Engineer: Which surface of the target, a DUF5335 family protein from Acidobacteriota, does this nanobody cover?

The target sequence is MTQTGKRHSWSTFLKFFSQQYQGRKTRIGVFEDGNDYWLESGLPLTGIDIDTHSDEPEVEIILGSFTHRVVNVRSITIHFSQSGEEDGIDVTSFDGKNTILRFEDV

The starting nanobody is QVKLEESGGGLVQAGGSLRLSCAASGRPLSDYTMGWFRQTPGKERELVAAIHKIGGITHYADSVKGRFTISRDNAKSTVYLQMNSLKPEDTAVYYCAAADGGRKFSYWGPGTQVTVSS

Modelled complex:
């Protein structure tokens, strides 16, 4: 997949995902070797945007009034729970950080 | 209602490769997020790989990451699982599954046996 095609695919997916799960309660964390932590929990998903103005894509995750930006995005993957339910996404940066967004069910 | 049928299973030596296919009929494949699950006797089915209906975004279980590749061809109504560097612990019945509009896989094929000999 070309860089242009990859950015289009990510943008199309993120728009759909954000609309599908508007308002769902989420938690967000950052995980990398040697430093893993959760940033926030219990916040409603309001949007996920991708910035394509430069050669290095940036993803902005918006959870109500909280905003988290992931720079130098290498990959975006969908996450499934052990029961096989779609429950979030992972956004991995070229520096090895993995930003995870997970739904808090119920 | 979508119907799913797997093929391509069989016996293969460790280190070998297989490609599984899942033919979908009854409804357009493009309506579904598709997944491959596997099950060994005495264990629950585990999700191996999935491919989202939008944007081709994928998921892989840690145990298969870098070795297995899921892909879809909506025009041919077929989902594939390319399995490389196979290990005896990959031995299982592999099921194709579809999720319609929701978060959960609701439609299942009958499964295909994959056996990896040591």
């Amino acid at each position: 997949m070309t860089q242009t095609g990859k950015r289009h695919s990510w943008s199309t997916f993120l728009k759909f995902f954000s609309q599908q799960y508007q308002g769902r309660k989420t938690r967000i964390g950052v995980f990398e070797d040697g430093n893993d932590y959760w940033l926030e929990s219990g916040l409603p998903l309001t949007g996920i945007d991708i910035d394509t103005h430069s050669d290095e894509p940036e993803v902005e995750i918006i959870l109500g009034s909280f905003t988290h930006r992931v720079v130098n995005v290498r990959s975006i993957t969908i996450h499934f729970s052990q029961s096989g339910e779609e429950d979030g996404i992972d956004v991995t940066s070229f520096d090895g950080k993995n930003t995870i967004l997970r739904f808090e069910d119920v | 209602q979508v119907k799913l049928e797997e093929s391509g299973g069989g016996l293969v030596q460790a280190g070998g490769s297989l490609r599984l296919s899942c033919a979908a009929s009854g409804r357009p494949l493009s309506d579904y997020t598709m997944g491959w699950f596997r099950q060994t006797p005495g264990k629950e089915r585990e999700l191996v790989a999935a491919i989202h209906k939008i944007g081709g975004i994928t998921h892989y279980a840690d145990s298969v990451k870098g070795r297995f590749t899921i892909s879809r061809d909506n025009a041919k109504s077929t989902v594939y699982l390319q399995m490389n560097s196979l290990k005896p612990e990959d031995t299982a019945v592999y099921y194709c599954a579809a999720a319609d509009g929701g978060r959960k896989f609701s439609y299942w094929g009958p499964g295909t046996q994959v056996t990896v000999s040591s």

Analyst: It covers a phenylalanine-rich helix face, a neighbouring strand and the acidic loop that follows that strand. Numbering runs sequentially along each chain, with no antibody scheme. All structures and effects discussed here are model predictions, untested by experiment.

Engineer: I need a binder at least as good as the parent sequence. Does I54E, in CDR2, clear that bar?

Analyst: No, it is predicted to fall far short. The binder's Ile54 rests against Thr12, Phe13 and Phe16 of the target helix, while the mutant has no reliable binding pose. Burying a carboxylate against this largely nonpolar patch probably costs too much. Ile54 stays.

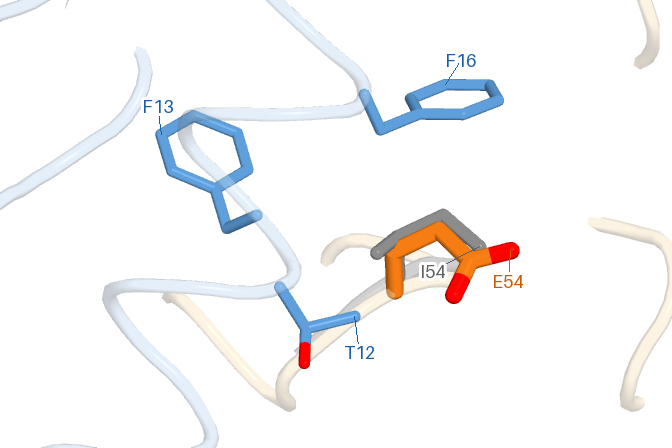
I54E beside target Thr12, Phe13 and Phe16, with the old side chain gray, the new one orange and target residues blue. These views use one predicted model apiece and draw its polar contacts as dashes; the text follows the consensus of the predictions, so the two can differ.

Engineer: Does binding survive F105H, in CDR3, intact?

Analyst: No, predicted binding weakens sharply. The binder's Phe105 lies against target Phe80, and with histidine the complex becomes uncertain. The smaller, more polar ring is probably a poor partner for that phenylalanine, so Phe105 remains.

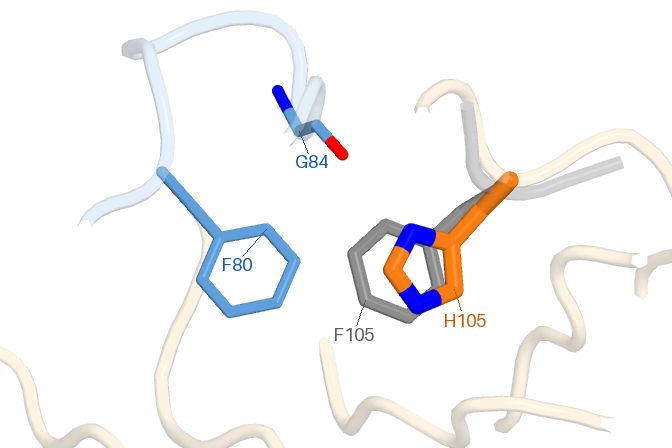
F105H with target Phe80 and Gly84.

Engineer: Does I57T, in CDR2, disrupt association with the target?

Analyst: No, association is predicted to improve. Ile57 touches target Phe13, Thr77 and Ile78. Threonine keeps the Phe13 and Ile78 contacts and hydrogen-bonds to the backbone of target Ile76 and Ile78, so its hydroxyl seems to suit the strand's edge. The binder's His59 loses its bond to that strand, but framework Phe37 and Leu47 gain contacts with the target loop. This becomes the parent sequence.

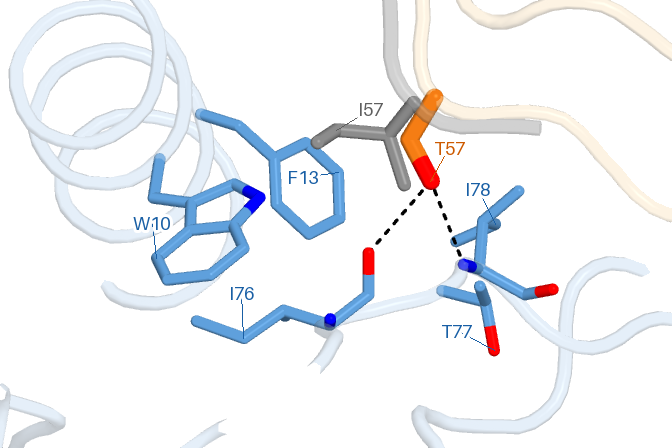
I57T with target Phe13, Ile76, Thr77 and Ile78.

Engineer: Will the target be bound less tightly after I54V?

Analyst: No, about equally tightly, by prediction. Valine touches target Thr12 and Phe16 just as isoleucine does, suggesting that the extra carbon is dispensable. The binder's Leu47 loses its loop contacts, and the parent sequence is unchanged.

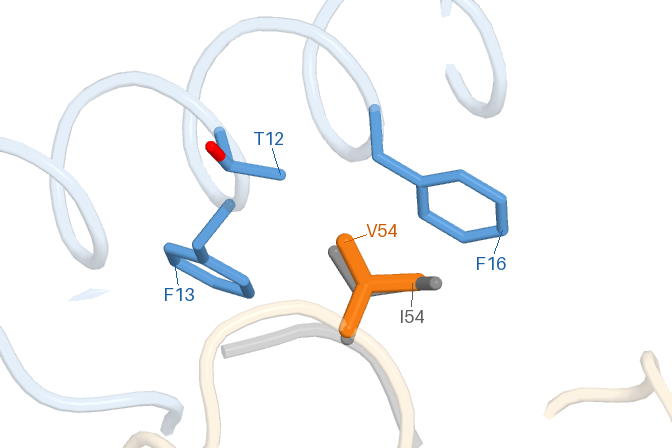
I54V with target Thr12, Phe13 and Phe16.

Engineer: What is the expected binding outcome of I54V/T57L/R103S?

Analyst: Probably improved binding. Val54 keeps its helix contacts. Leu57 trades threonine's hydrogen bonds for broader packing against target Phe13, Ile76, Thr77 and Ile78. In CDR3, Arg103 leans on target Tyr21 but sits near the positive charge of target Arg24. Serine removes that likely repulsion and keeps a backbone bond to target Glu86. Since I54V alone changes little, the gain plausibly comes from the other two, though their shares are unknown. All three enter the parent sequence.

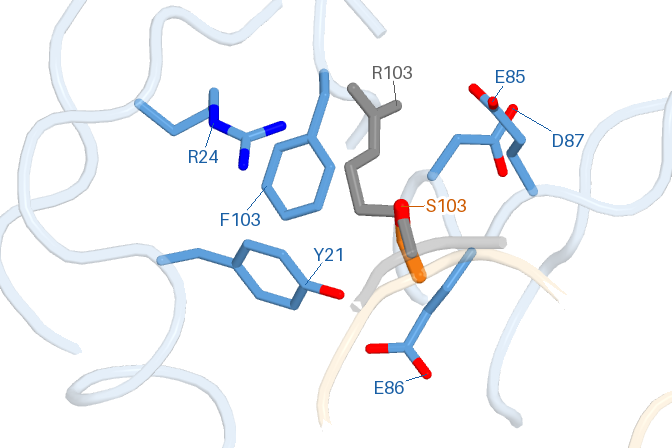
R103S with target Tyr21, Arg24, Glu85 and Glu86.

Engineer: Does H52K, in CDR2, at least match the parent sequence?

Analyst: No, it falls far short in the predictions, with no dependable pose. The binder's His52 nestles among target Phe13, Phe16 and Ile78 while hydrogen-bonding to Glu86. Lysine might seem a good partner for that glutamate, but it likely loses the ring's packing and puts a charge among hydrophobic groups. His52 stays.

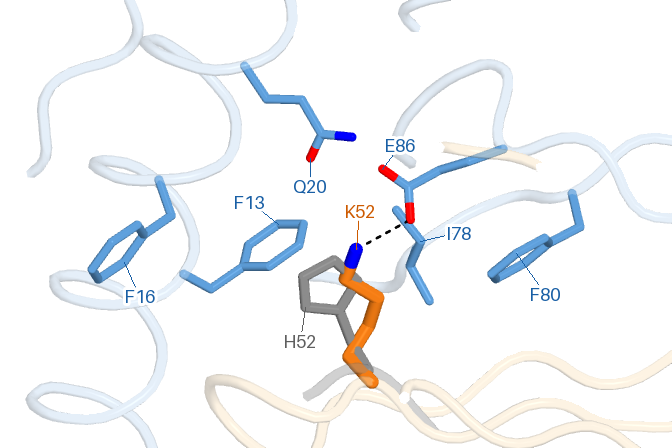
H52K with target Phe13, Phe16, Ile78 and Glu86.

Engineer: Does binding come through T58I/G102N intact?

Analyst: Yes, and it is predicted to improve, although the mutated residues' own contacts do not explain why. In CDR2, Thr58 has a backbone bond to target Ile78, whereas Ile58 only grazes the strand. In CDR3, Gly102 brushes target Gln20, and Asn102 has no lasting contact. Elsewhere, framework Glu46 and Leu47 gain hydrogen bonds to target Gln82, while the binder's Ser103 loses its backbone bond to target Glu86. The benefit may lie in a shifted fit. Both mutations join the parent sequence.

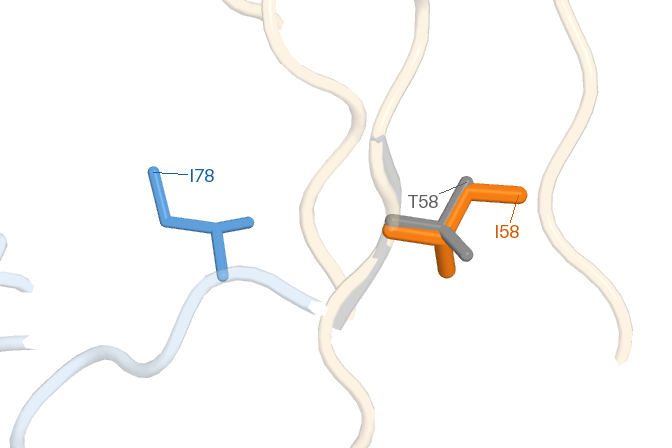
T58I beside target Ile78.

Engineer: Does G55Q/S103Y/F105N disrupt association?

Analyst: Yes, severely in the model, leaving no trustworthy pose. In the parent sequence, CDR2 Gly55 skims target Ser9, Ser103 hydrogen-bonds to target Gln20, Tyr21 and Glu86, and Phe105 lies on target Phe80 and Gly84. Tyrosine may crowd the serine's site, and asparagine gives up an aromatic contact, echoing F105H. No single cause is isolated, and none of the three is kept.

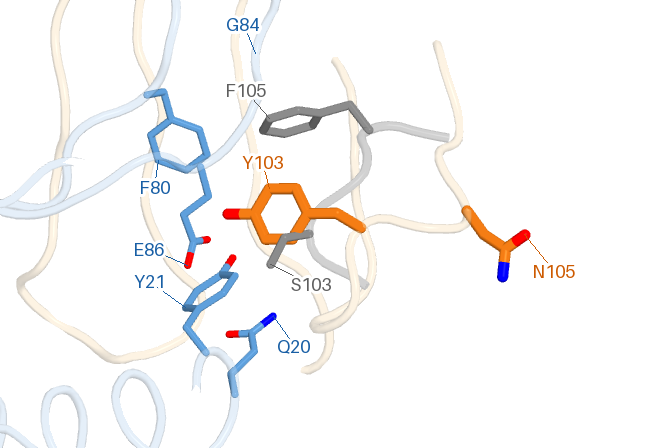
S103Y and F105N laid onto the earlier design's pose, with target Gln20, Tyr21, Phe80, Gly84 and Glu86.

Engineer: Will the target be held less tightly after G55R/G101L?

Analyst: Yes, far less tightly by prediction, and the pose is uncertain. The binder's Gly55 and CDR3 Gly101 make only glancing contact with target Ser9 and Gln20, respectively, which explains little. Large side chains may not fit there, or the loops may need glycine's backbone freedom. Both glycines stay.

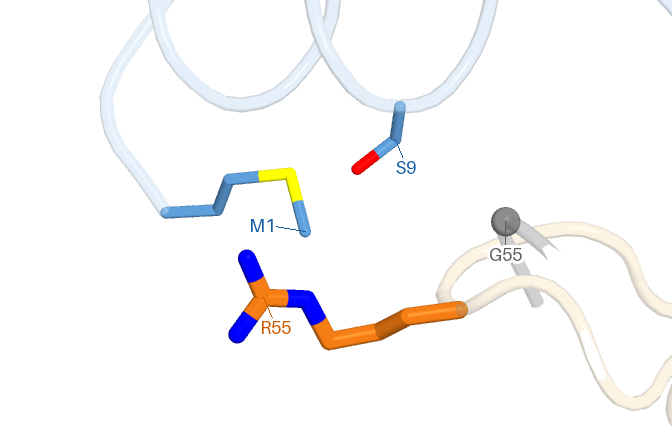
G55R with target Met1 and Ser9.

Engineer: What is the expected outcome of H59V, in CDR2?

Analyst: Probably much diminished binding, with no clear pose. The binder's His59 lies along target Ile78, His79 and Phe80 and hydrogen-bonds to the Phe80 backbone. Valine is shorter and has no polar group, so it presumably cannot do both jobs. His59 is retained.

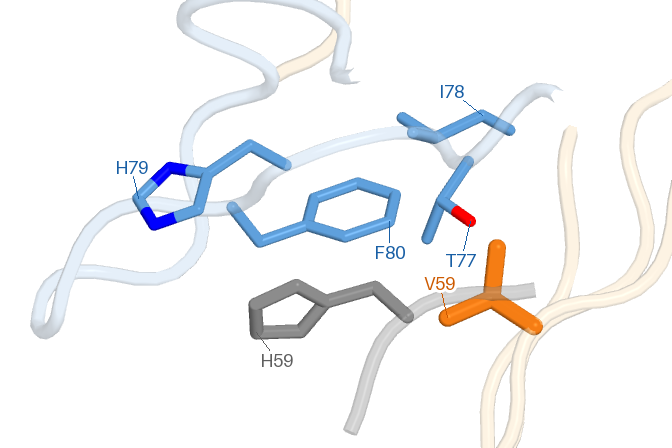
H59V with target Thr77, Ile78, His79 and Phe80.

Engineer: Is T33M/S103N at least as good as the parent sequence?

Analyst: No, it is predicted to be far worse and has no convincing pose. Thr33, in CDR1, only just reaches target Phe80, and methionine could crowd that area. Asparagine is polar, but may not reproduce Ser103's bonds to target Gln20, Tyr21 and Glu86. Either could be responsible, and both are dropped.

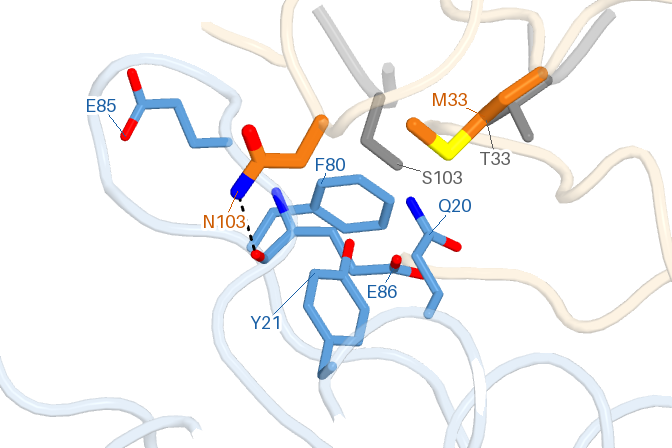
S103N and T33M with target Gln20, Tyr21, Phe80 and Glu86.

Engineer: Does binding survive G55R/H59N?

Analyst: No, modelled binding weakens greatly and the pose is unresolved. Asparagine can hydrogen-bond, but lacks the ring that His59 lays along the target strand. Arginine again replaces the glycine near target Ser9, and since G55R never appears alone, its share is unclear. The parent sequence stands.

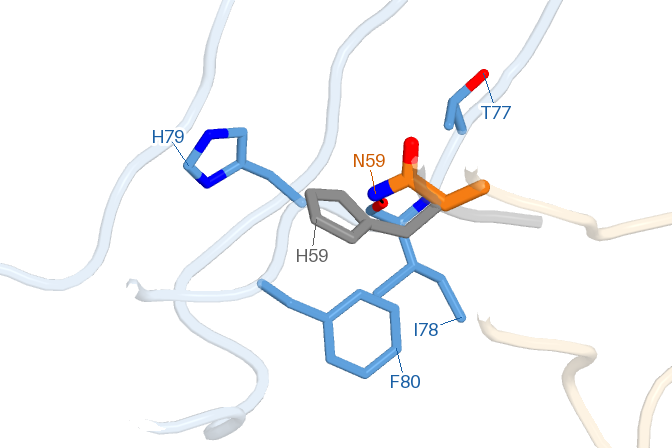
H59N with target Thr77, Ile78, His79 and Phe80.

Engineer: Does V54Y/L57F/S103A disturb association with the target?

Analyst: Yes, it is predicted to be badly disrupted, with no credible pose. The binder's Val54 and Leu57 both touch target Phe13, so two aromatic replacements may overfill that space. Alanine also removes Ser103's hydrogen-bonding hydroxyl. These effects cannot be separated, and nothing carries forward.

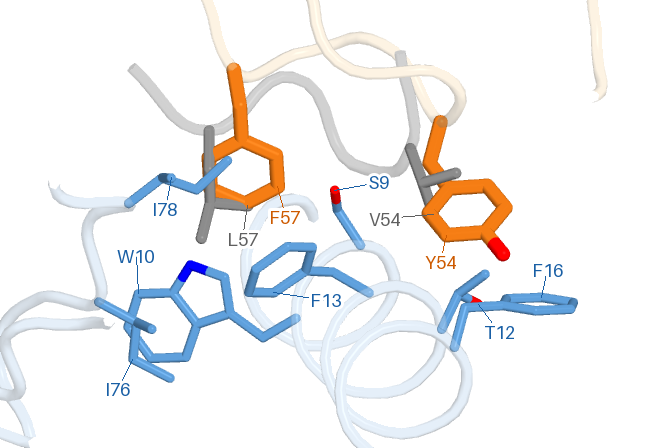
L57F and V54Y with target Thr12, Phe13, Phe16, Ile76 and Ile78.

Engineer: Will the target be bound less tightly after I58T/F105W?

Analyst: No, predicted binding is about equally tight. Thr58 grazes the target strand much as Ile58 does. Trp105 preserves the packing on target Phe80 and Gly84 and adds a hydrogen bond to the Gly84 backbone, suggesting that a larger aromatic fits. The binder's Asn102 gains a bond to target Gln20, while Ser103 loses its bonds to target Gln20 and Tyr21. The parent sequence stays.

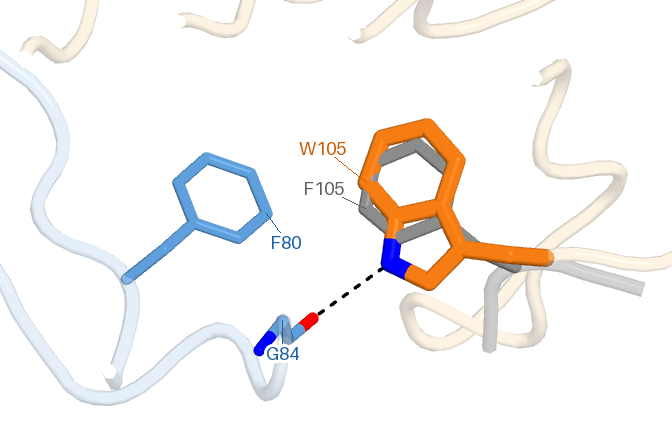
F105W with target Phe80 and Gly84.

Engineer: What should I expect from L57P?

Analyst: Probably far weaker binding. Proline still touches target Phe13 and Ile78, but loses leucine's contacts with Ile76 and Thr77. Framework Glu46 and Leu47 also lose their bonds to target Gln82, though the binder's His59 gains one to the strand. Thr57 also packs less widely yet is tolerated, so proline's rigid backbone may be the larger problem. Leu57 remains.

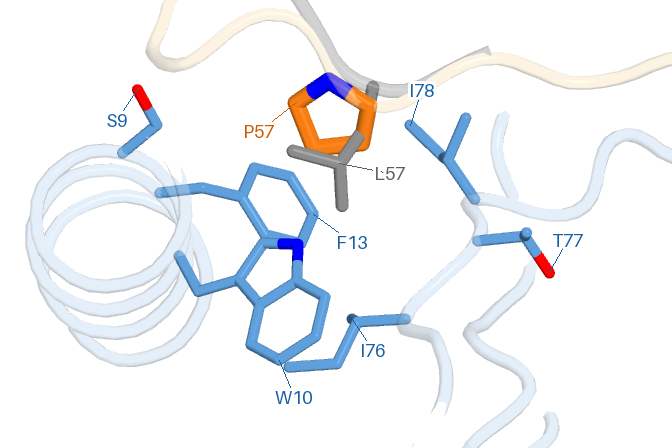
L57P with target Phe13, Ile76, Thr77 and Ile78.

Engineer: Does P28T, in CDR1, measure up to the parent sequence?

Analyst: Yes, it roughly matches it in the predictions. Neither residue contacts the target consistently, which likely explains the tolerance. The binder's Thr33 gains packing on target Phe80 without a clear benefit, and the mutation is not adopted.

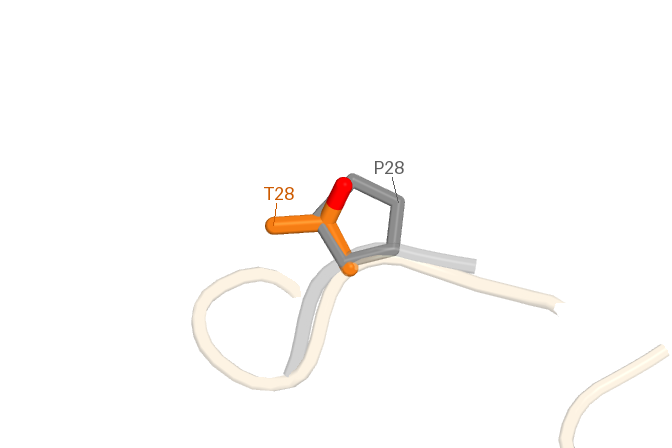
P28T, with no target residue close enough to be drawn.

Engineer: Does binding stay intact with K53P/V54T, in CDR2?

Analyst: No, it is predicted to weaken drastically, with no settled pose. The binder's Lys53 leans on target Phe16, and Val54 on target Thr12, Phe13 and Phe16. Proline could distort the loop, while threonine brings a hydroxyl to a greasy patch. Either may matter, and neither is kept.

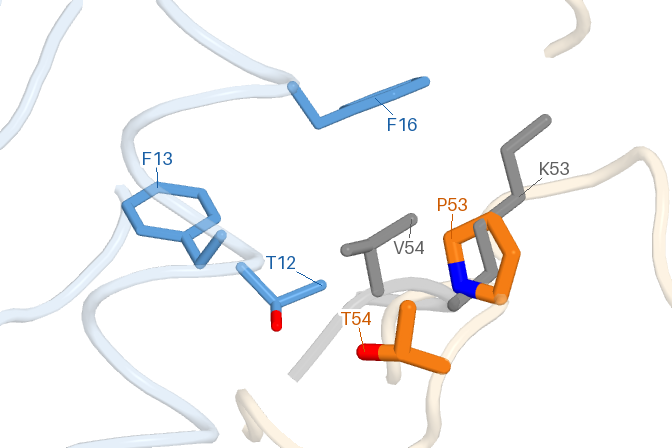
V54T and K53P with target Thr12, Phe13 and Phe16.

Engineer: Which design is best overall?

Analyst: The one carrying I54V/I57L/T58I/G102N/R103S, which has a confidently modelled interface and is predicted to bind far better than the start.

Its sequence is QVKLEESGGGLVQAGGSLRLSCAASGRPLSDYTMGWFRQTPGKERELVAAIHKVGGLIHYADSVKGRFTISRDNAKSTVYLQMNSLKPEDTAVYYCAAADGNSKFSYWGPGTQVTVSS

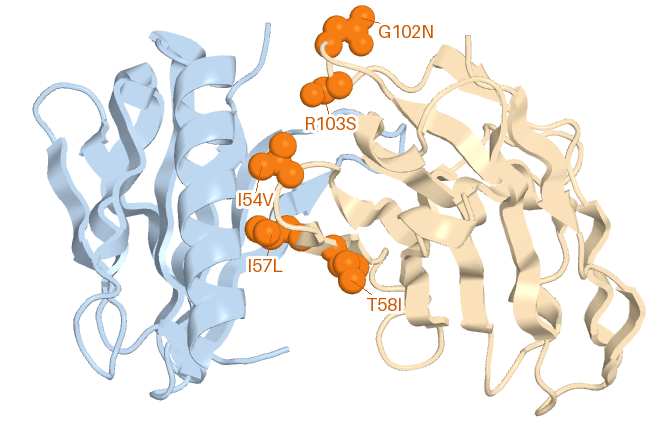
The whole final complex, with the target pale blue, the binder pale orange and side chains that differ from the start as orange spheres.

Engineer: What does this target want from a binder?

Analyst: The predictions favor compact CDR2 side chains around target Phe13, Phe16 and Ile78: histidine at binder position 52, valine or isoleucine at 54, and leucine at 57, where threonine also works by bonding to the strand. Target Phe80 is best served by His59, which combines packing with a hydrogen bond, and by phenylalanine or tryptophan at binder position 105. Framework Phe37, Glu46 and Leu47 meet the target loop at Gln82 and Gly84. A small polar serine appears to suit binder position 103, near target Gln20, Tyr21 and Glu86, though that evidence comes from combined mutations.

The predictions argue against glutamate at binder position 54, lysine at 52, proline at 57, valine at 59 and histidine at 105. More tentatively, they disfavor bulky replacements at 54, 57 and 103, and replacing the binder's Gly55 or Gly101.